The target is the bacterial HTH-type transcriptional regulator MtrR.

Target sequence: MLLPMNTETQHRKKDPIRLYQQLLESAAMIAGRDGIAALSLNAVAREAGVSKGGLLHHFPNKQALIYALFARLLAIMEEAIAALMQKDNISYGRFTRAYVNYLSALTDTQESRQLMVLSLAMPDEPVLRKCWRDWMLGHLANGDELDNSPTGTLVRYTADGIWLSELTEGITMSPEHRQALVDSLNKMTLPA

Starting nanobody (VHH) sequence: EVQLVESGGGLVQAGGSLRLFCAASGFTFRLSTMAWLRQAPGKRREWVADIFGVGITNYADSVKDRFTISRDNAKNTVSLQMNSLKPEDTAIYFCARPGEGLVIVGSRDPRVYAYWGQGTQVTVSS

Modelled complex:
């Protein structure tokens, strides 16, 4: 009988999961701090304090790093949006409301910079563009009539615009003006 | 609890094709990376392919262009289409999921996989 694999491996070995996470965290920091052009296998290995060979064991090239970074960031976003949806008692427009509130809570943070790096990588990476599109379409397929309406699209695009403008132009709206805009977007997702 | 159940193994002539399936339950499947690994007689387990929850796929060089990993999030299944099979592909094939902390992304390192199916035998005759 083959034993169920891996319980001893999980508990006995130095943690390859932790090493892998270290590499991704270092890659995310470099990309968010210095842009995607500064992301290299050598820079990541140096930042993480591991050998080039140790890094290559997990990431054979820069594209593999970018793919893993993208998957990590999209999953973080998905988990946060799912949590917001779970707390939301109003089903009408629930996904769009969660999307707005997730993005509006991103300010000049490391997470927000890393998400911008993901956005900048997509034009050159058809695989990433497809993954983003599939993520959005999956939510819309499970979404309601508001989520799938021109209003829903308008609200999500405006949230994207606020996020991007604050990253590129800095914070130019007063906190009160910004909050009124976010409140207006949220109101547009509620039943009449 | 996490459960992974493989099926679809069997005997096939060299050059033939086979499709493996893995049914998954007990976790949020659509967000999880799923992988296929294999163990040939007398050898260590080796990573074959994985697919991230977001749909990105990765392959070992030895199977690239011959094997295709795919997933069906509606049915909680992952599959491995194996074409142009060689005797060297003879092995027990395992469906696996990474341990906590790597569930979103996979690794070529077999040690990151914490949950395994029972395995399904693939035998490629020459």
């Amino acid at each position: 009988m083959l034993l169920p694999m891996n319980t001893e491996t999980q508990h006995r070995k130095k943690d390859p999961i932790r090493l892998y996470q270290q590499l991704l965290e270092s890659a995310a920091m470099i990309a968010g701090r210095d842009g995607i052009a500064a992301l290299s296998l050598n820079a990541v290995a140096r930042e993480a304090g591991v050998s080039k060979g140790g890094l290559l064991h997990h990431f054979p090239n820069k594209q593999a790093l970018i793919y893993a970074l993208f998957a990590r960031l999209l999953a973080i976003m998905e988990e946060a949006i799912a949590a917001l949806m779970q707390k939301d008692n109003i089903s009408y427009g629930r996904f769009t409301r969660a999307y707005v509130n997730y993005l509006s809570a991103l300010t000049d943070t490391q997470e927000s910079r890393q998400l911008m790096v993901l956005s900048l990588a997509m034009p050159d990476e058809p695989v990433l563009r497809k993954c983003w599109r599939d993520w959005m379409l999956g939510h819309l397929a499970n979404g309601d009539e508001l989520d799938n309406s021109p209003t829903g699209t308008l609200v999500r695009y405006t949230a994207d615009g606020i996020w991007l403008s604050e990253l590129t132009e800095g914070i130019t709206m007063s906190p009160e003006h910004r909050q009124a805009l976010v409140d207006s977007l949220n109101k547009m997702t509620l039943p009449a | 609890e996490v459960q992974l159940v493989e099926s679809g193994g069997g005997l096939v002539q060299a050059g033939g094709s086979l499709r493996l399936f893995c049914a998954a339950s007990g976790f949020t499947f659509r967000l999880s990376t799923m992988a296929w690994l294999r163990q040939a007689p007398g050898k260590r387990r080796e990573w074959v392919a994985d697919i991230f929850g977001v749909g990105i796929t990765n392959y070992a060089d030895s199977v690239k262009d011959r094997f295709t990993i795919s997933r069906d999030n509606a049915k909680n299944t992952v599959s491995l289409q194996m074409n142009s099979l060689k005797p060297e592909d003879t092995a027990i094939y395992f469906c696996a999921r990474p341990g906590e902390g790597l569930v979103i992304v996979g690794s070529r390192d077999p040690r990151v996989y914490a949950y395994w199916g029972q395995g399904t035998q693939v035998t490629v005759s020459s």

All structures and binding effects described here came from computation, not from measurement.

Round 1 tried I56->M in the binder's CDR2 (numbering is sequential along each chain), and the edit was predicted to destabilize the complex. I56 had packed against target Y67 and C131, whereas the variant had no reliable pose. Methionine is also hydrophobic, so the site probably favored the compact, branched shape of isoleucine.

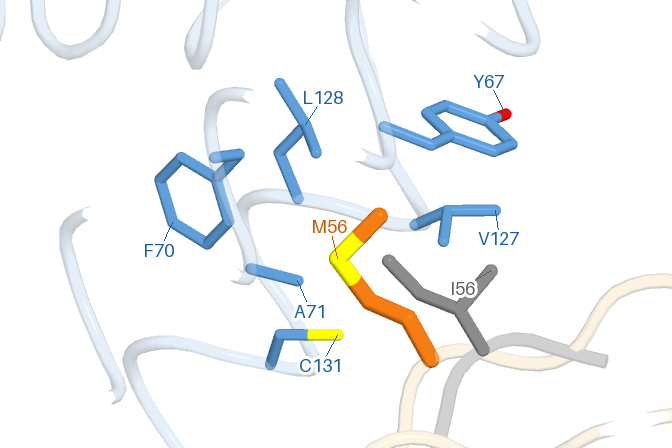
I56->M near target Y67 and C131, with the old side chain gray, the new one orange and target residues blue. Only one of the repeated predictions is pictured each time, with dashes for its possible hydrogen bonds; the text counts only contacts that most of the models share.

In round 2, the CDR2 variant V54->N was predicted to bind far worse than the running best, still the starting design. V54 had rested on target A71, L74 and C131. The variant could not be placed with confidence, plausibly because a polar amide suited that nonpolar patch poorly.

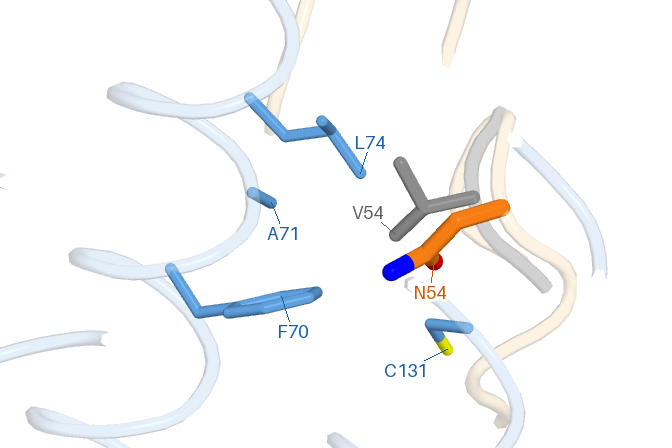
V54->N laid onto the earlier design's pose, near target A71, L74 and C131.

In round 3, E100->I in CDR3 was predicted to weaken binding greatly. E100 had made no steady contact with the target, and the variant's pose was uncertain, so contacts did not explain the loss. An effect on the loop's shape was one possibility.

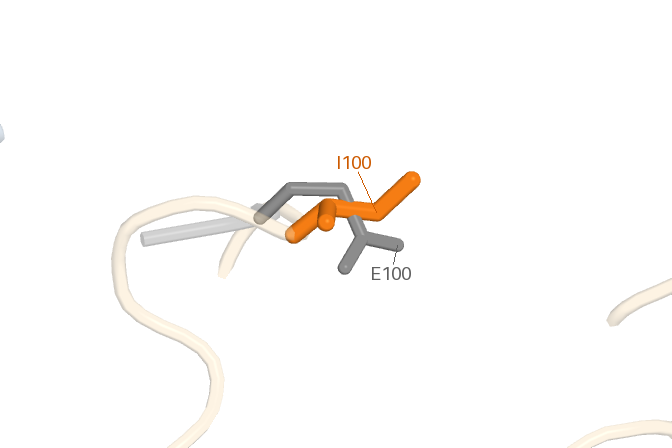
E100->I laid onto the earlier design's pose, with no target residue close enough to draw.

Round 4 set G101->W against the running best, and it lost heavily on predicted affinity. The backbone of G101, in CDR3, had hydrogen-bonded to target Q21. No dependable pose emerged with tryptophan, whose large ring may have found no room there.

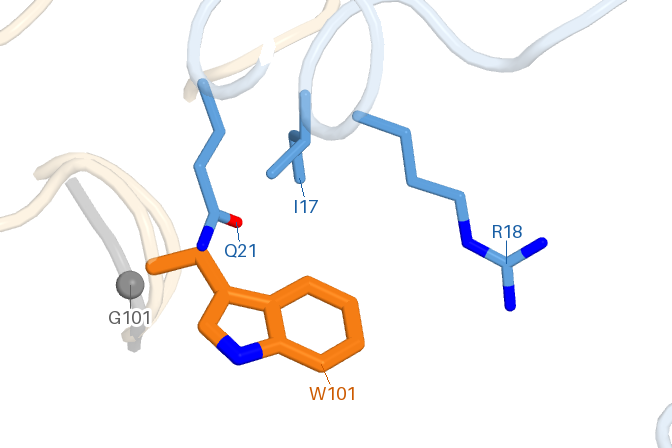
G101->W near target I17, R18 and Q21.

Round 5 tried Y113->N, which destabilized the modelled complex. Y113, in CDR3, had no persistent target contact, and the variant's placement was unresolved. The interface offered no explanation, though the aromatic ring may have supported the binder's own loop.

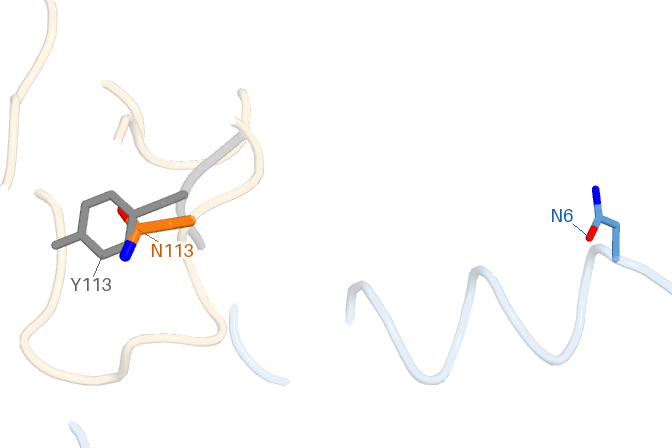
Y113->N near target N6.

In round 6, the V54->K variant was computed to bind far worse than the running best. Valine's packing against target A71, L74 and C131 gave way to an uncertain pose. Together with asparagine, lysine suggested that this patch could not repay the cost of stripping water from a polar or charged group.

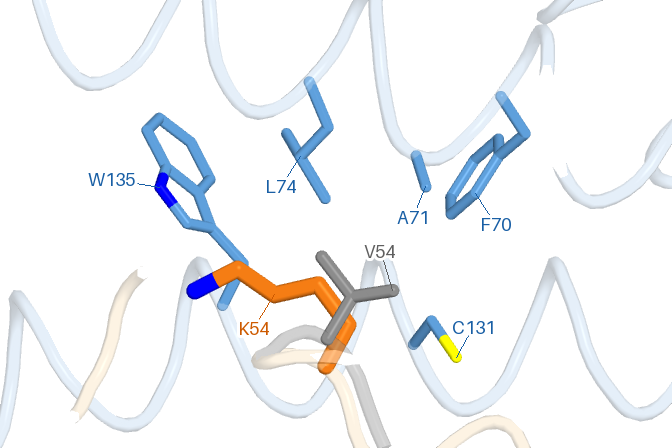
V54->K laid onto the earlier design's pose, near target A71, L74, C131 and W135.

In round 7, R108->H in CDR3 was predicted to weaken binding sharply. R108 had lain against target P60, and the variant yielded no trustworthy pose. Histidine, shorter and usually neutral, perhaps could not reproduce arginine's reach.

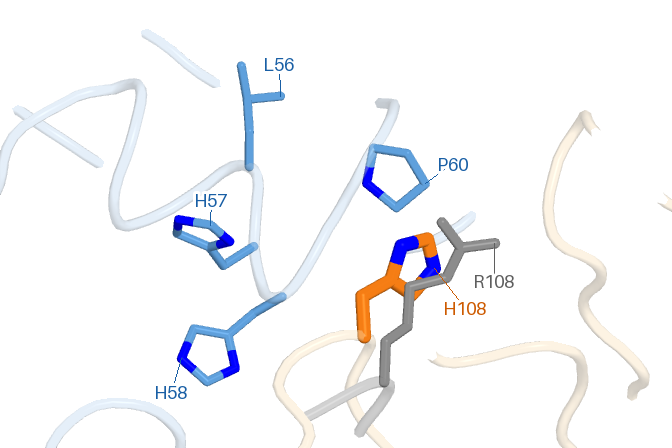
R108->H near target L56, H57, H58 and P60.

Round 8 brought Y113->L, which lost to the running best by a wide margin in predicted affinity. Again there was no steady contact to lose and no reliable new pose. Since neither polar asparagine nor hydrophobic leucine could stand in, something particular to tyrosine seemed to matter.

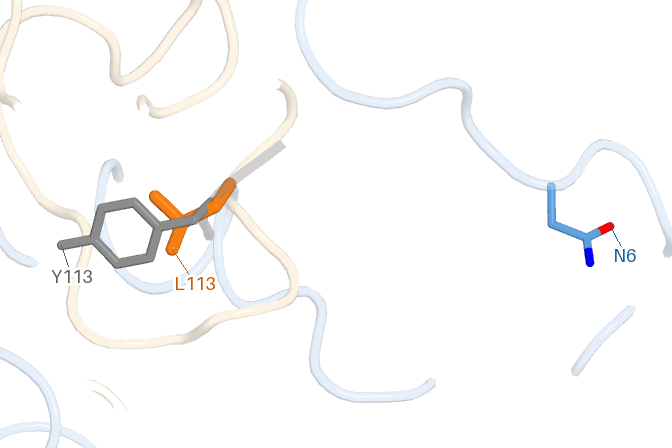
Y113->L near target N6.

Round 9 tried A114->N, which left the predicted stability of the complex about unchanged. Neither residue at this CDR3 position engaged the target consistently, which fitted the neutral result. The edit was not kept.

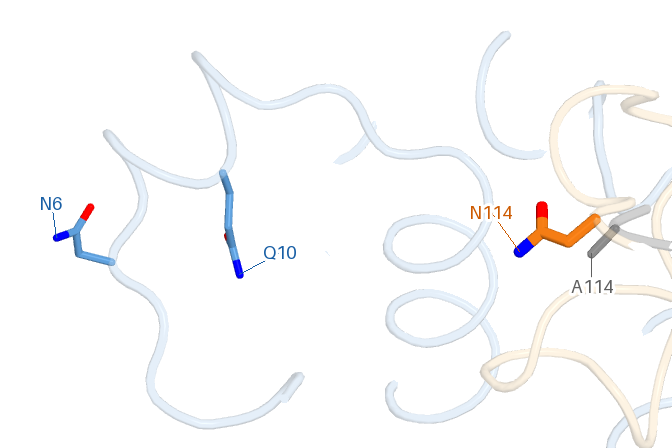
A114->N near target N6 and Q10.

In round 10, the G101->S variant was predicted to bind about as well as the running best. The backbone hydrogen bond to target Q21 gave way to glancing contact with target I17 and Q21. That bond therefore appeared dispensable, making bulk the likelier problem with tryptophan in round 4. Glycine was retained.

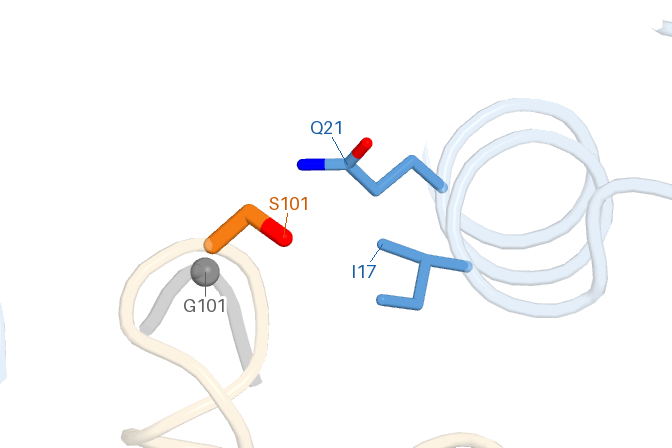
G101->S near target I17 and Q21.

In round 11, I56->E was predicted to weaken binding severely. Where isoleucine had packed against target Y67 and C131, glutamate produced no convincing pose. The loss exceeded that with methionine, as might be expected if burying a charge added to a poor fit in shape.

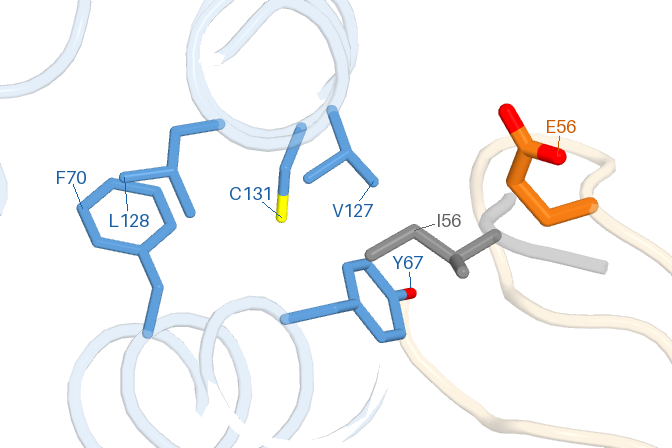
I56->E near target Y67, F70 and C131.

Round 12 set L31->K against the running best, and it won on predicted affinity. L31, in CDR1, had packed against target E78, while K31 made no steady contact, so direct contacts did not account for the gain. A positive charge near the target's acidic E78 and E79 may have supplied longer-range attraction. This variant became the running best.

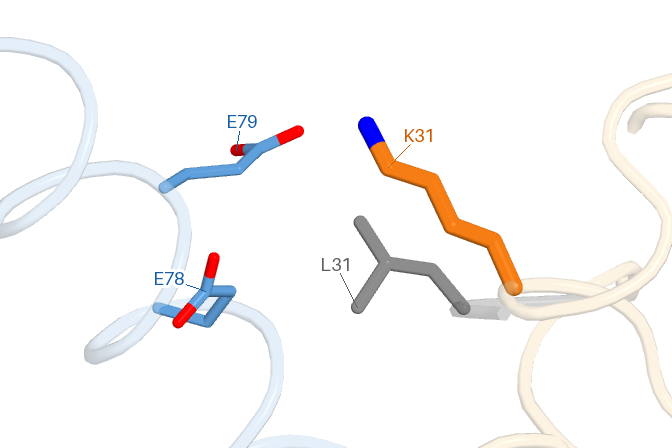
L31->K near target E78 and E79.

Round 13 tried I56->E on the design carrying K31, and it strongly destabilized the modelled complex. Here I56 had touched target V127 as well as Y67 and C131, and the variant again lacked a reliable pose. The repeat strengthened the inference that this hydrophobic site disfavored a carboxylate.

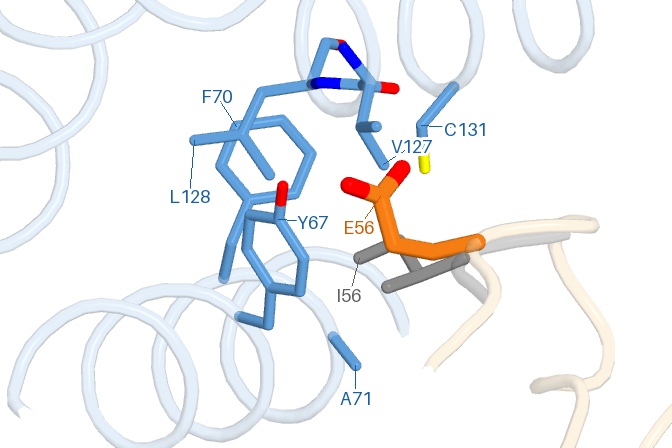
I56->E laid onto the earlier design's pose, near target Y67, V127 and C131.

In round 14, the CDR2 variant G55->Y was predicted to bind better than the running best. Glycine had made no lasting contact, whereas tyrosine packed against target K130 and D134. Its broad ring and polar hydroxyl plausibly suited this charged stretch of helix.

The pose also shifted. Binder I104 gained packing against target Y20, and binder V105 gained a backbone hydrogen bond to the same residue, while binder V54 lost its contacts with target A71, L74 and C131. The benefit may thus have come from the rearrangement as well as the ring. Y55 was carried forward with K31.

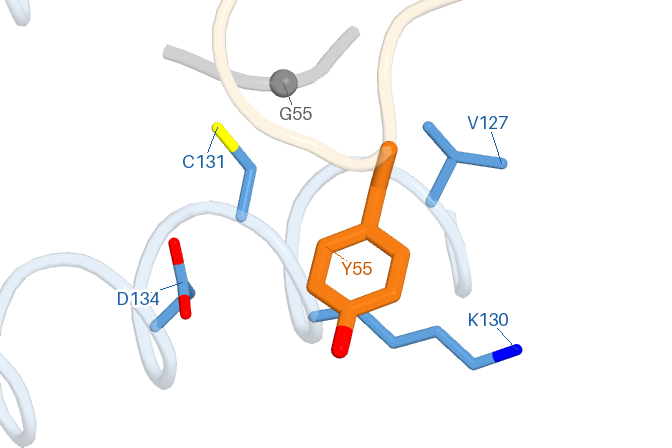
G55->Y near target K130, C131 and D134.

In round 15, V105->W in CDR3 was predicted to weaken binding greatly. Tryptophan kept the backbone hydrogen bond to target Y20 and the packing against target Y67 and A68, but lost valine's contact with target A71. The larger side chain probably fitted poorly against this helix, although the modest change in contacts did not fully explain so large a loss. Valine stayed.

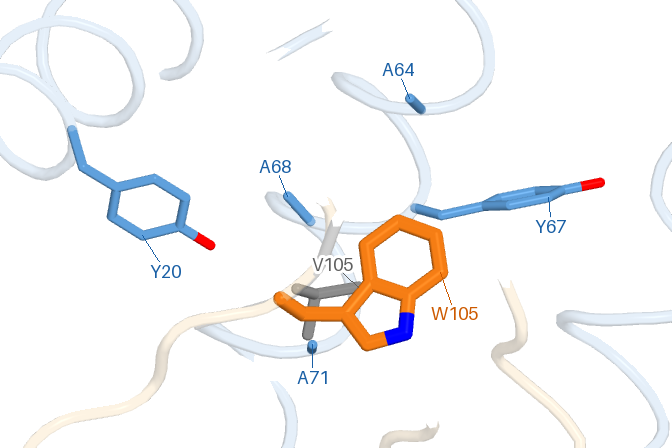
V105->W near target Y20, Y67, A68 and A71.

The best design overall was L31->K/G55->Y. It was predicted to bind far better than the starting nanobody, and its interface was modelled with confidence.

Final sequence: EVQLVESGGGLVQAGGSLRLFCAASGFTFRKSTMAWLRQAPGKRREWVADIFGVYITNYADSVKDRFTISRDNAKNTVSLQMNSLKPEDTAIYFCARPGEGLVIVGSRDPRVYAYWGQGTQVTVSS

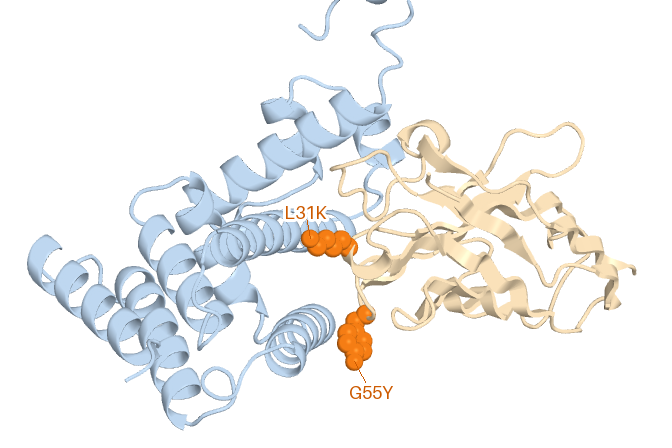
The whole final complex, with the target pale blue, the binder pale orange and the side chains from L31->K/G55->Y as orange spheres.

Taken together, the predictions favored a binder that met MtrR with all three loops. In CDR1, they favored positive side chains beside target E78, with R30 forming a salt bridge and K31 packing against it in the final model. In CDR2, they favored tyrosine at 55 against target K130 and D134, and a branched hydrophobic residue at 56 against target Y67, F70, L128 and C131. In CDR3, they favored compact V105 against target Y67, A68 and A71, a small residue at 101, and the long side chain of R108, which ended up hydrogen-bonded to the backbone of target L56.

Other binder positions carried contacts but were never varied. Nonpolar F52 and V103 met target A71, while L102, I104, R111 and V112 covered the target's P16, I17 and Y20. The binder's polar S107 and D109 hydrogen-bonded to target H58 and H57, respectively.

The predictions argued against methionine or glutamate at binder position 56, tryptophan at 101 or 105, histidine at 108, and polar or charged residues at 54, at least in the starting pose. They also favored keeping the binder's E100 and Y113, where every replacement tried was costly even though neither residue steadily touched the target.